Our target was a RimJ/RimL family protein N-acetyltransferase from Agrobacterium. The site centered on an exposed beta strand, flanked by loops, helices and the target's amino terminus.

Target sequence: MADFVAKGLGLDIHDMAPFTAIGFEIGGQLVAGVVYNNFRTHDIQLTAFSTDNRWLSKNSLRTIFSYPYIQLGCVRTTAVTGRANKRTRKLLRGLGYKLEGVHPKAVDGKQTAISYGMVREDCRWIT

Starting minibinder, 83 residues long: QILRTEETVSPDGREYARRQRVRDENGREYDVVIQTLLSPADVDGALEEMRSMSREEARAFLARYRIVLSEAQRARLLELRDQ

Co-folded model of the target and the binder:
Amino acid sequence: MADFVAKGLGLDIHDMAPFTAIGFEIGGQLVAGVVYNNFRTHDIQLTAFSTDNRWLSKNSLRTIFSYPYIQLGCVRTTAVTGRANKRTRKLLRGLGYKLEGVHPKAVDGKQTAISYGMVREDCRWIT
Amino acid sequence: QILRTEETVSPDGREYARRQRVRDENGREYDVVIQTLLSPADVDGALEEMRSMSREEARAFLARYRIVLSEAQRARLLELRDQ
Repeated sequence: MADFVAKGLGLDIHDMAPFTAIGFEIGGQLVAGVVYNNFRTHDIQLTAFSTDNRWLSKNSLRTIFSYPYIQLGCVRTTAVTGRANKRTRKLLRGLGYKLEGVHPKAVDGKQTAISYGMVREDCRWIT
Repeated sequence: QILRTEETVSPDGREYARRQRVRDENGREYDVVIQTLLSPADVDGALEEMRSMSREEARAFLARYRIVLSEAQRARLLELRDQ
């Protein structure tokens, strides 16, 4: 499951531990996964990958965001993606994330990373 | 609605997996899979830190670990501590 997300984003799974991952399977096939790592008591990082956005429902989003905000008690979450990843950036904005940072060369020594954040009170998926 | 739950913990306490079959409000069924992974260094460090604790202190330490550990995973790590 974490391999699914790591492979889809070109990441090394060993660099992500310790982590928790939540995956959604339809017909025995993983269609989406979220990896949570870099827990800092009040913040945690989410890394998501999906092959099919049809899994996005109110119930699945409540599951995804209840873990950091309700179970872990985080007051914010952080999501990072490459500047060129327009699909993920649009998705994050639609979920309620706001742009927080621009990090030149942070993806791989060449590409710019964009960081997004969402505070708990702005998250509409846990109500 | 949760229809059934299966879970496993690896013998070394590093890996936890849970699979839950759920049915949503539209009657669709799907699996929610949870995986927790610790590095070997995480486990070694946790076991070393717990050696100086009472069992009750170790249980509290694991309950507030850096990520949320399942009850099954915490129990396995306590077993390993006792060895």

At the outset, the binder's third strand ran alongside the target's, with Asp31, Val33, Gln35 and Leu37 making backbone hydrogen bonds to target Glu25, Gly23, Ala21 and Phe19, respectively. A script chose the substitutions, making each variant from the best design so far, which we'll call the reference. Every structure and binding change here came from a computational model, and none was measured.

## Variant 1: positions 37 and 39

We began with leucine 37 to glutamine and serine 39 to phenylalanine, and predicted binding was weaker than the reference's. Gln37 kept leucine's backbone bond and packing with target Phe19. In the binder's loop, Phe39 rested on target Ala17, which serine had only grazed, while binder Tyr30 gained a hydrogen bond to target Asn59. These contacts didn't explain the decline, and the starting design stayed.

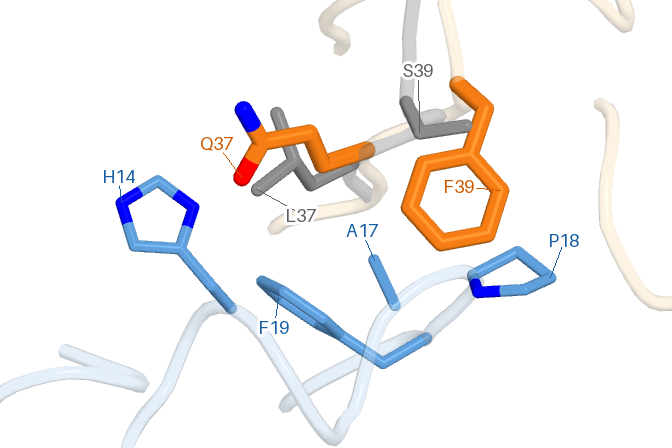
Leucine 37 to glutamine and serine 39 to phenylalanine, with old side chains gray, new ones orange, and target His14, Ala17, Pro18 and Phe19 blue. Only one of the repeated predictions is pictured each time, with dashes for its possible hydrogen bonds; a bond that most other predictions lack is treated as absent in the text.

## Variant 2: position 67

Isoleucine 67 to proline was predicted to be highly beneficial for binding, relative to the reference. This loop residue had rested on target Pro18. As proline it packed against target Phe39 and Leu72, and its backbone hydrogen-bonded to target Gln71. Binder Val68 reached Phe39 too. Proline restricts the backbone, so it may have held the loop in a shape that suited this largely nonpolar patch. This became the reference.

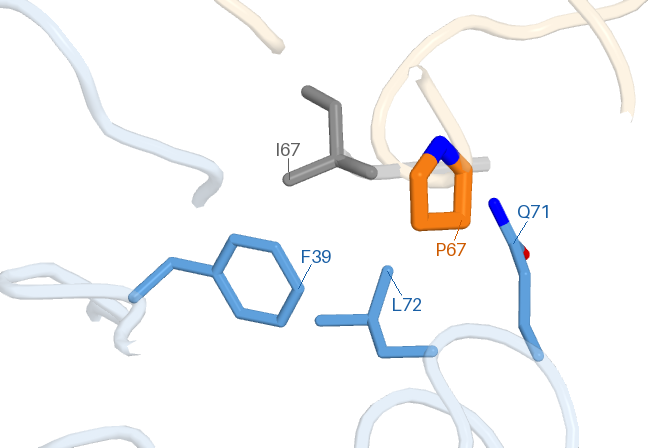
Isoleucine 67 to proline near target Phe39, Gln71 and Leu72, with the old binder laid onto the new pose.

## Variant 3: position 31

The aspartate 31 to glutamate variant was expected to bind about as well as the reference. Either acid made the backbone bond to target Glu25, and either put a negative charge close to that residue's own. The extra length apparently changed little, and aspartate stayed.

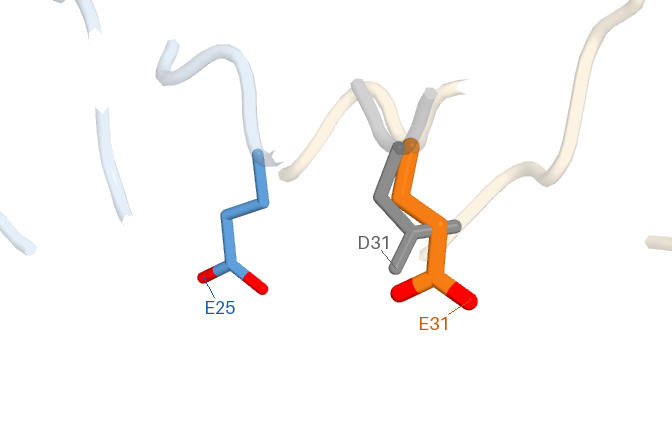
Aspartate 31 to glutamate beside target Glu25.

## Variant 4: positions 31, 35, 36 and 37

Next came aspartate 31 to glutamate, glutamine 35 to tyrosine, threonine 36 to phenylalanine and leucine 37 to glutamate. The computed result against the reference: far worse. Tyr35 lost glutamine's hydrogen bond to the backbone of target Ala2. Phe36 traded a hydrogen bond to target Thr20 for packing there and on target Tyr67, and Glu37 lost its backbone pairing with target Phe19. Binder Pro67's bond to target Gln71 also went. The added packing probably couldn't repay those losses, and the set was dropped.

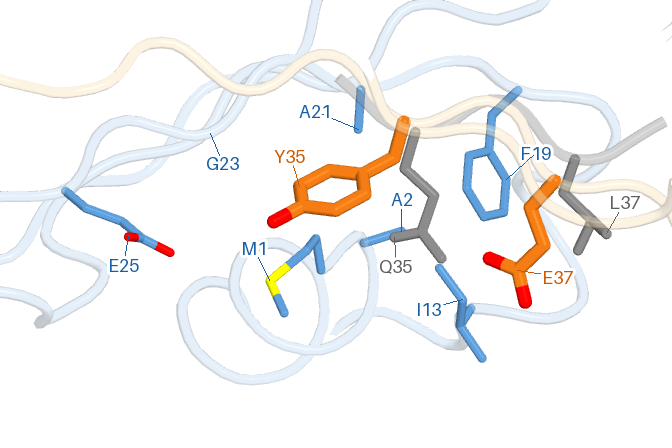
Glutamine 35 to tyrosine and leucine 37 to glutamate near target Met1, Ala2, Phe19 and Ala21.

## Variant 5: position 24

Aspartate 24 to histidine, versus the reference, gave roughly equivalent predicted binding. On the binder's second strand, aspartate had just brushed target Asn59, whereas histidine lay against target Ser57 and hydrogen-bonded to it. A new polar contact may do little more than replace bonds to water. The reference stood.

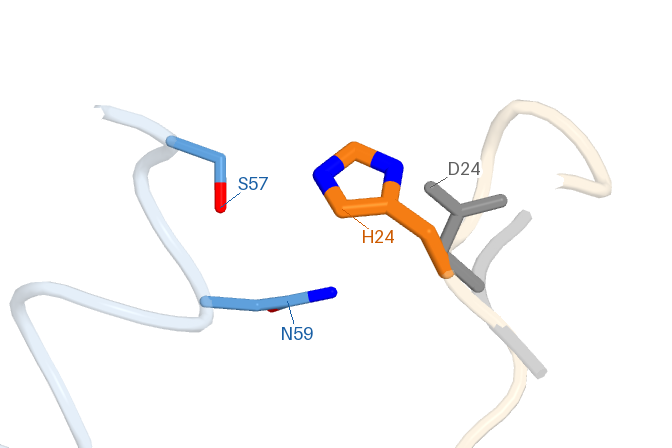
Aspartate 24 to histidine with target Ser57 and Asn59.

## Variant 6: positions 31, 32, 35 and 37

Together, aspartate 31 to glutamate, valine 32 to glutamate, glutamine 35 to tyrosine and leucine 37 to glutamate were modelled as highly detrimental relative to the reference. Glu32 gained a hydrogen bond to target Thr63 but put a charge against target Phe24, plausibly a poor exchange for valine. Tyr35 again lacked the bond to target Ala2, and binder Pro67 let go of target Phe39, Gln71 and Leu72. No single substitution could be blamed, and none was kept.

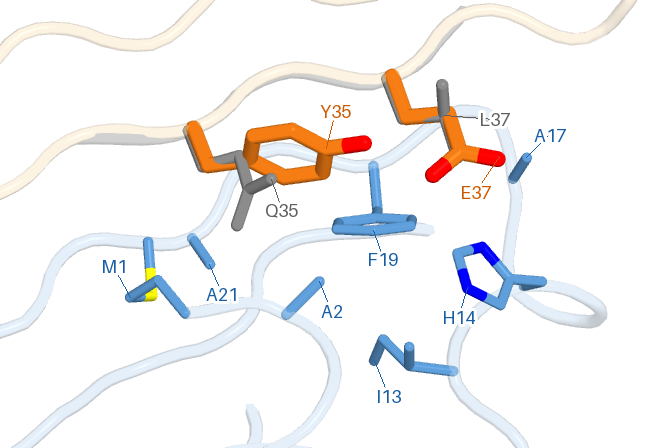
Glutamine 35 to tyrosine and leucine 37 to glutamate among target Met1, Ala2, Ala17, Phe19 and Ala21.

## Variant 7: positions 33 and 34

The variant with valine 33 to leucine and isoleucine 34 to threonine was predicted to be a stronger binder than the reference. Leu33 kept the backbone bond to target Gly23 and the packing on target Glu25, and also reached target Met1. Thr34 gave up isoleucine's packing on target Ile22 and only skimmed the surface. Leucine's longer nonpolar side chain may have helped, but the substitutions weren't tested separately. Both were carried forward.

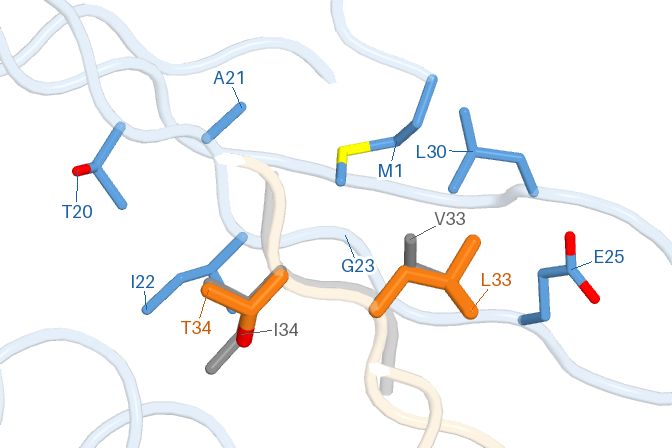
Valine 33 to leucine and isoleucine 34 to threonine near target Met1, Ile22, Gly23 and Glu25.

## Variant 8: position 30

For tyrosine 30 to glutamate, the computed comparison with the reference came back about even. Tyrosine had leaned on target Phe24, while glutamate made only glancing contact with that region. This suggested that the aromatic contact contributed little. Tyrosine stayed.

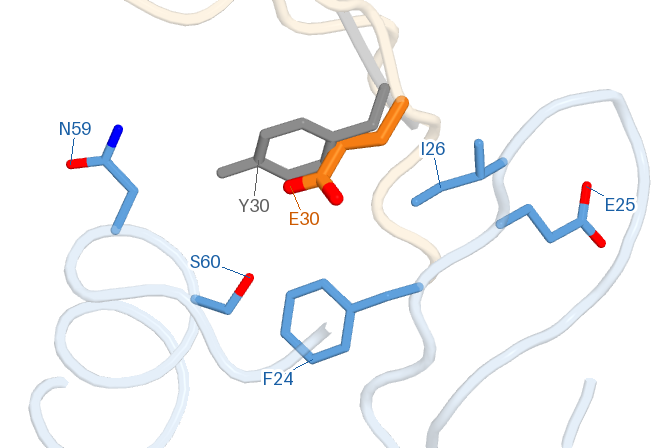
Tyrosine 30 to glutamate near target Phe24, Glu25, Ile26 and Ser60.

## Variant 9: positions 30, 33, 42 and 67

Tyrosine 30 to phenylalanine, leucine 33 to valine, aspartate 42 to glutamate and proline 67 to isoleucine gave far weaker predicted binding than the reference. Phe30 and Val33 preserved their predecessors' contacts, and Glu42 settled against target Pro18. The main rearrangement was in the loop: Ile67 left target Phe39, Gln71 and Leu72 for Pro18 and Phe19, and binder Val68 lost Phe39. Given proline's earlier effect alone, its removal was the likeliest cause. The reference held.

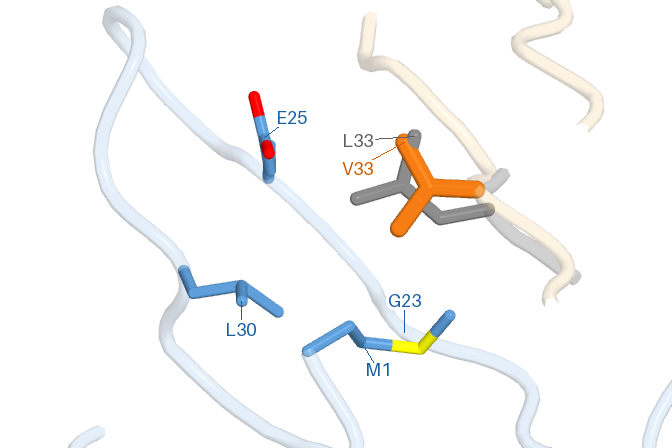
Leucine 33 to valine with target Met1, Gly23, Glu25 and Leu30.

## Variant 10: position 69

Leucine 69 to proline was expected to be very harmful to binding, relative to the reference. Leucine had scarcely touched target Gln71, and proline found no lasting contact. Yet binder Pro67 shifted from target Phe39, Gln71 and Leu72 to Pro18, while binder Arg66 moved onto Phe39. A backbone restriction here apparently reshaped the loop, so even a residue with little contact could matter. Leucine was retained.

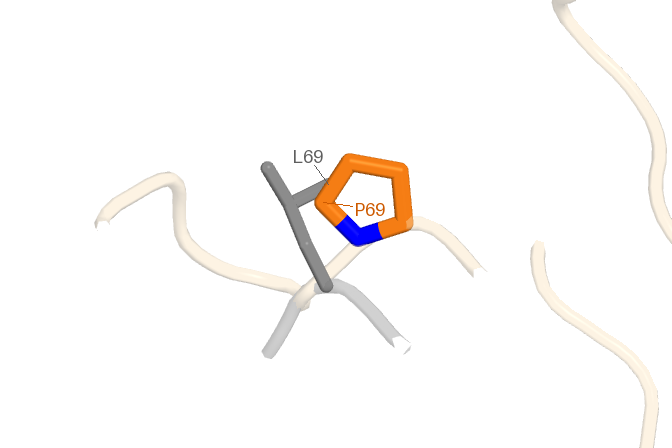
Leucine 69 to proline, with no target residue near enough to draw.

## Variant 11: positions 24, 33, 35 and 42

The variant combining aspartate 24 to glutamate, leucine 33 to phenylalanine, glutamine 35 to phenylalanine and aspartate 42 to tryptophan was modelled as a much weaker binder than the reference. Glu24 bonded to target Asn59, Phe33 kept leucine's contacts, and Trp42 had no stable partner. Phe35 gained packing but lost the hydrogen bond to target Ala2, and the binder's loop loosened from target Phe39, Gln71 and Leu72. Either loss may have mattered, and the set was discarded.

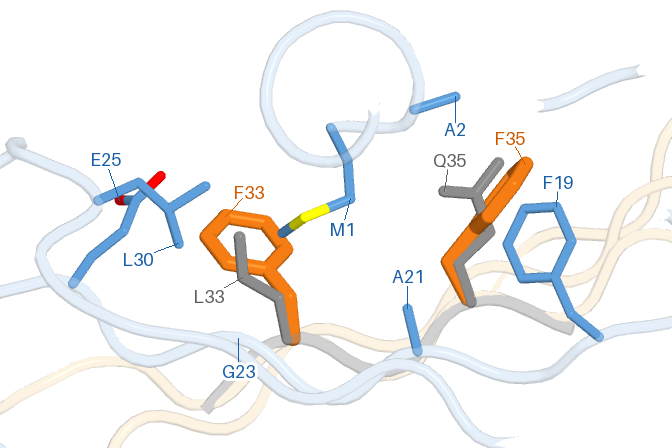
Glutamine 35 to phenylalanine and leucine 33 to phenylalanine near target Met1, Ala2, Phe19 and Glu25.

## Variant 12: positions 34 and 36

Then came threonine 34 to tryptophan with threonine 36 to leucine. The prediction against the reference: far worse. Trp34 spread over target Thr20, Ile22 and Tyr67, while Leu36 touched Thr20 but had no hydroxyl to bond with it. The missing hydrogen bond, or bulk crowding the paired strands, may have outweighed the new packing. Both threonines stayed.

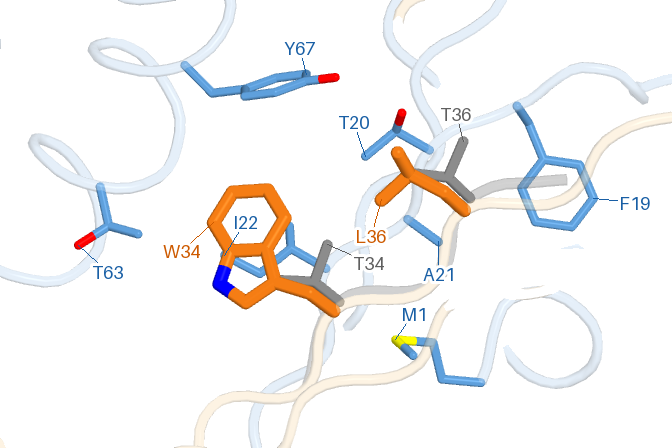
Threonine 34 to tryptophan and threonine 36 to leucine near target Thr20, Ile22 and Tyr67.

## Variant 13: position 42

Aspartate 42 to histidine, set against the reference, had weaker computed binding. From the binder's first helix, histidine pressed on target Pro18, which aspartate had hardly reached. Meanwhile binder Pro67 lost its hydrogen bond to target Gln71, so the cost may have been indirect. The substitution wasn't kept.

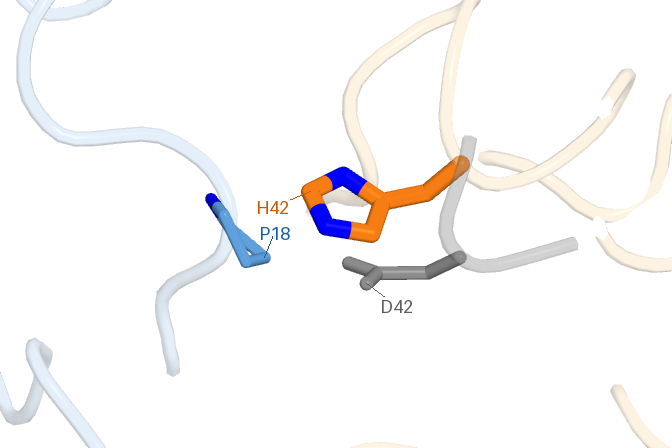
Aspartate 42 to histidine beside target Pro18.

## Variant 14: position 31

Aspartate 31 to leucine was predicted to be roughly neutral for binding, relative to the reference. Leucine kept the backbone bond to target Glu25, packed against it and removed the pairing of like charges. However, binder Arg19 lost its salt bridge to that same glutamate. The effects may have cancelled, and aspartate remained.

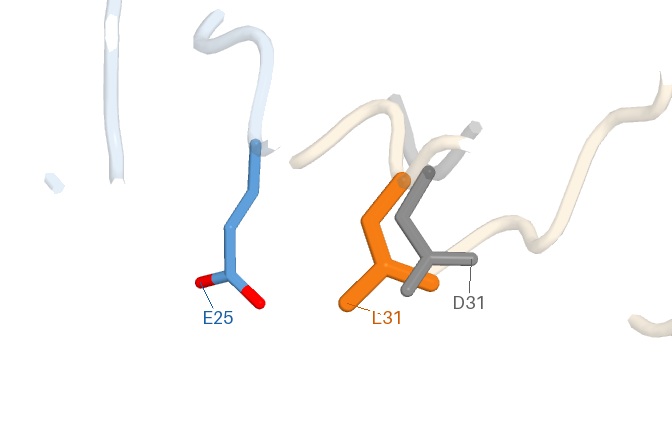
Aspartate 31 to leucine beside target Glu25.

## Variant 15: positions 35, 36, 42 and 69

The variant with glutamine 35 to lysine, threonine 36 to serine, aspartate 42 to asparagine and leucine 69 to arginine was expected to bind far more weakly than the reference. Ser36 and Asn42 behaved like their predecessors. Lys35, whose charged side chain cannot accept a hydrogen bond, lost the link to target Ala2. Arg69 engaged target Gln71 and Leu72, but binder Pro67 lost both, and binder Val68 left target Phe39. Strand and loop may both have contributed, and nothing was carried forward.

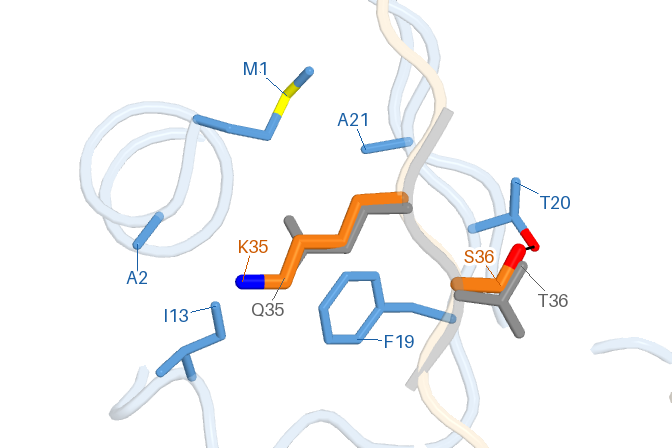
Glutamine 35 to lysine and threonine 36 to serine near target Met1, Ala2, Thr20 and Ala21.

## Variant 16: positions 30 and 37

For tyrosine 30 to methionine with leucine 37 to methionine, computed binding came out about level with the reference. Met30 still lay against target Phe24. Met37 lost contact with target Ala17 but kept the backbone bond and packing with Phe19. Flexible, nonpolar methionine seemed an adequate stand-in at both positions, and the reference was unchanged.

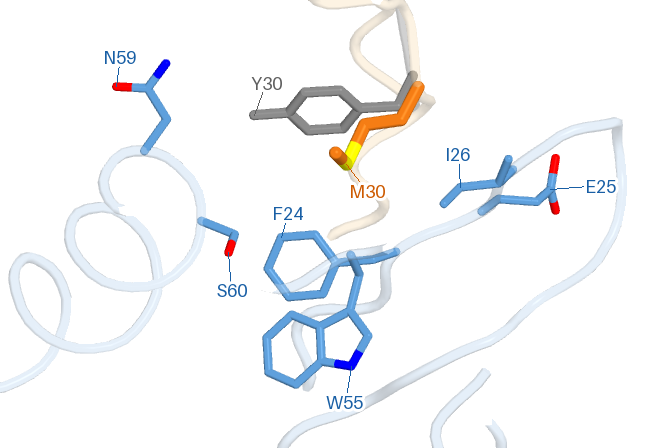
Tyrosine 30 to methionine near target Phe24, Ile26 and Asn59.

## Variant 17: positions 25, 33, 36 and 42

Changing the binder's glutamate 25 to threonine, leucine 33 to asparagine, threonine 36 to tyrosine and aspartate 42 to isoleucine left predicted binding far weaker than the reference's. The binder couldn't be placed reliably, so there were no new contacts to interpret. Previously, Leu33 had packed against target Met1 and Glu25, and Thr36 had bonded to target Thr20. Disturbing those contacts was only a possible explanation. The set was dropped.

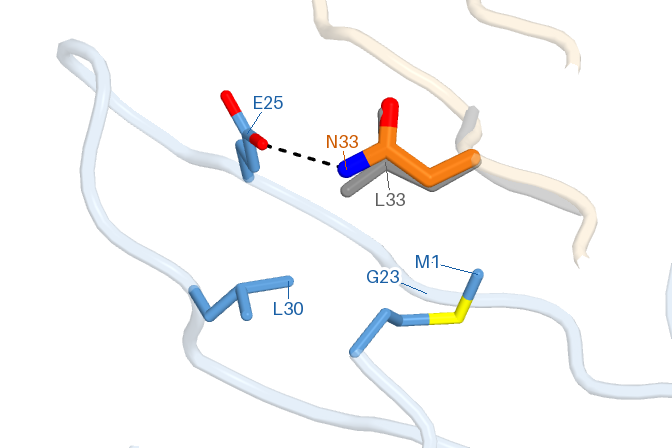
Leucine 33 to asparagine with target Met1, Gly23, Glu25 and Leu30.

## Variant 18: positions 35, 42, 68 and 69

Glutamine 35 to glutamate, aspartate 42 to glutamine, valine 68 to glutamine and leucine 69 to phenylalanine were together predicted to benefit binding, relative to the reference. Glu35 hydrogen-bonded to the backbones of target Met1 and Ala2 and packed against Met1. A carboxylate plausibly suited the donors and positive charge at the amino terminus. Gln42 rested on target Pro18, Gln68 kept target Phe39 but lost Leu72, and Phe69 had no persistent contact. Binder Pro67 lost Phe39 but held target Gln71 and Leu72. No substitution could be credited alone, and all were kept.

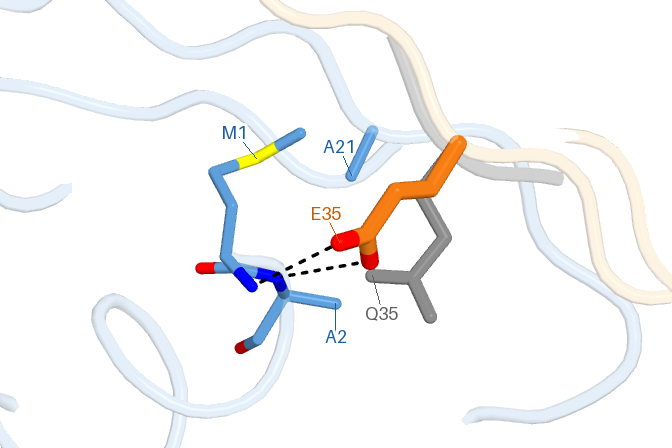
Glutamine 35 to glutamate with target Met1, Ala2 and Ala21.

## What the predictions favored

That variant was the best overall, with far stronger predicted binding than the start. Its new residues were Leu33, Thr34, Glu35, Gln42, Pro67, Gln68 and Phe69.

Final sequence: QILRTEETVSPDGREYARRQRVRDENGREYDVLTETLLSPAQVDGALEEMRSMSREEARAFLARYRPQFSEAQRARLLELRDQ

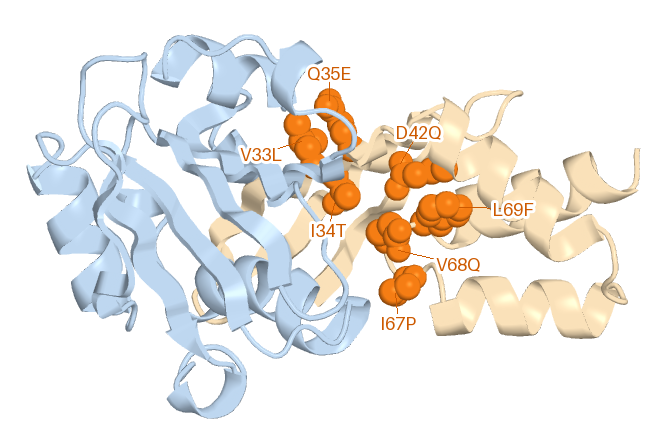
The final complex, with the target pale blue, the binder pale orange and side chains that differ from the start as orange spheres.

So what did this target want? First, the predictions favored a paired strand, with binder positions 31, 33, 35 and 37 bonded to the target's backbone. The preferred designs had nonpolar side chains at 32, 33 and 37, against target Phe24, Met1 and Phe19, respectively. They had a hydrogen-bond acceptor, glutamine or glutamate, at 35 facing the target's amino terminus, and a small hydroxyl-bearing residue at 36 for target Thr20. Binder positions 30 and 31 were tolerant.

Second, they favored proline at binder position 67, packed against target Leu72 with its backbone bonded to Gln71. This was the only gain traced to a single substitution, and every variant that lost that bond was predicted to bind more weakly.

They disfavored proline at 69 and histidine at 42, each of which disturbed that loop contact, as well as the pairing of glutamine at 37 with phenylalanine at 39. They also disfavored combinations carrying aromatic residues at 34, 35 or 36, or lysine at 35, although none of those was tested alone. Along this strand, the predictions favored keeping the hydrogen bonds at 35 and 36 over trading them for bulk.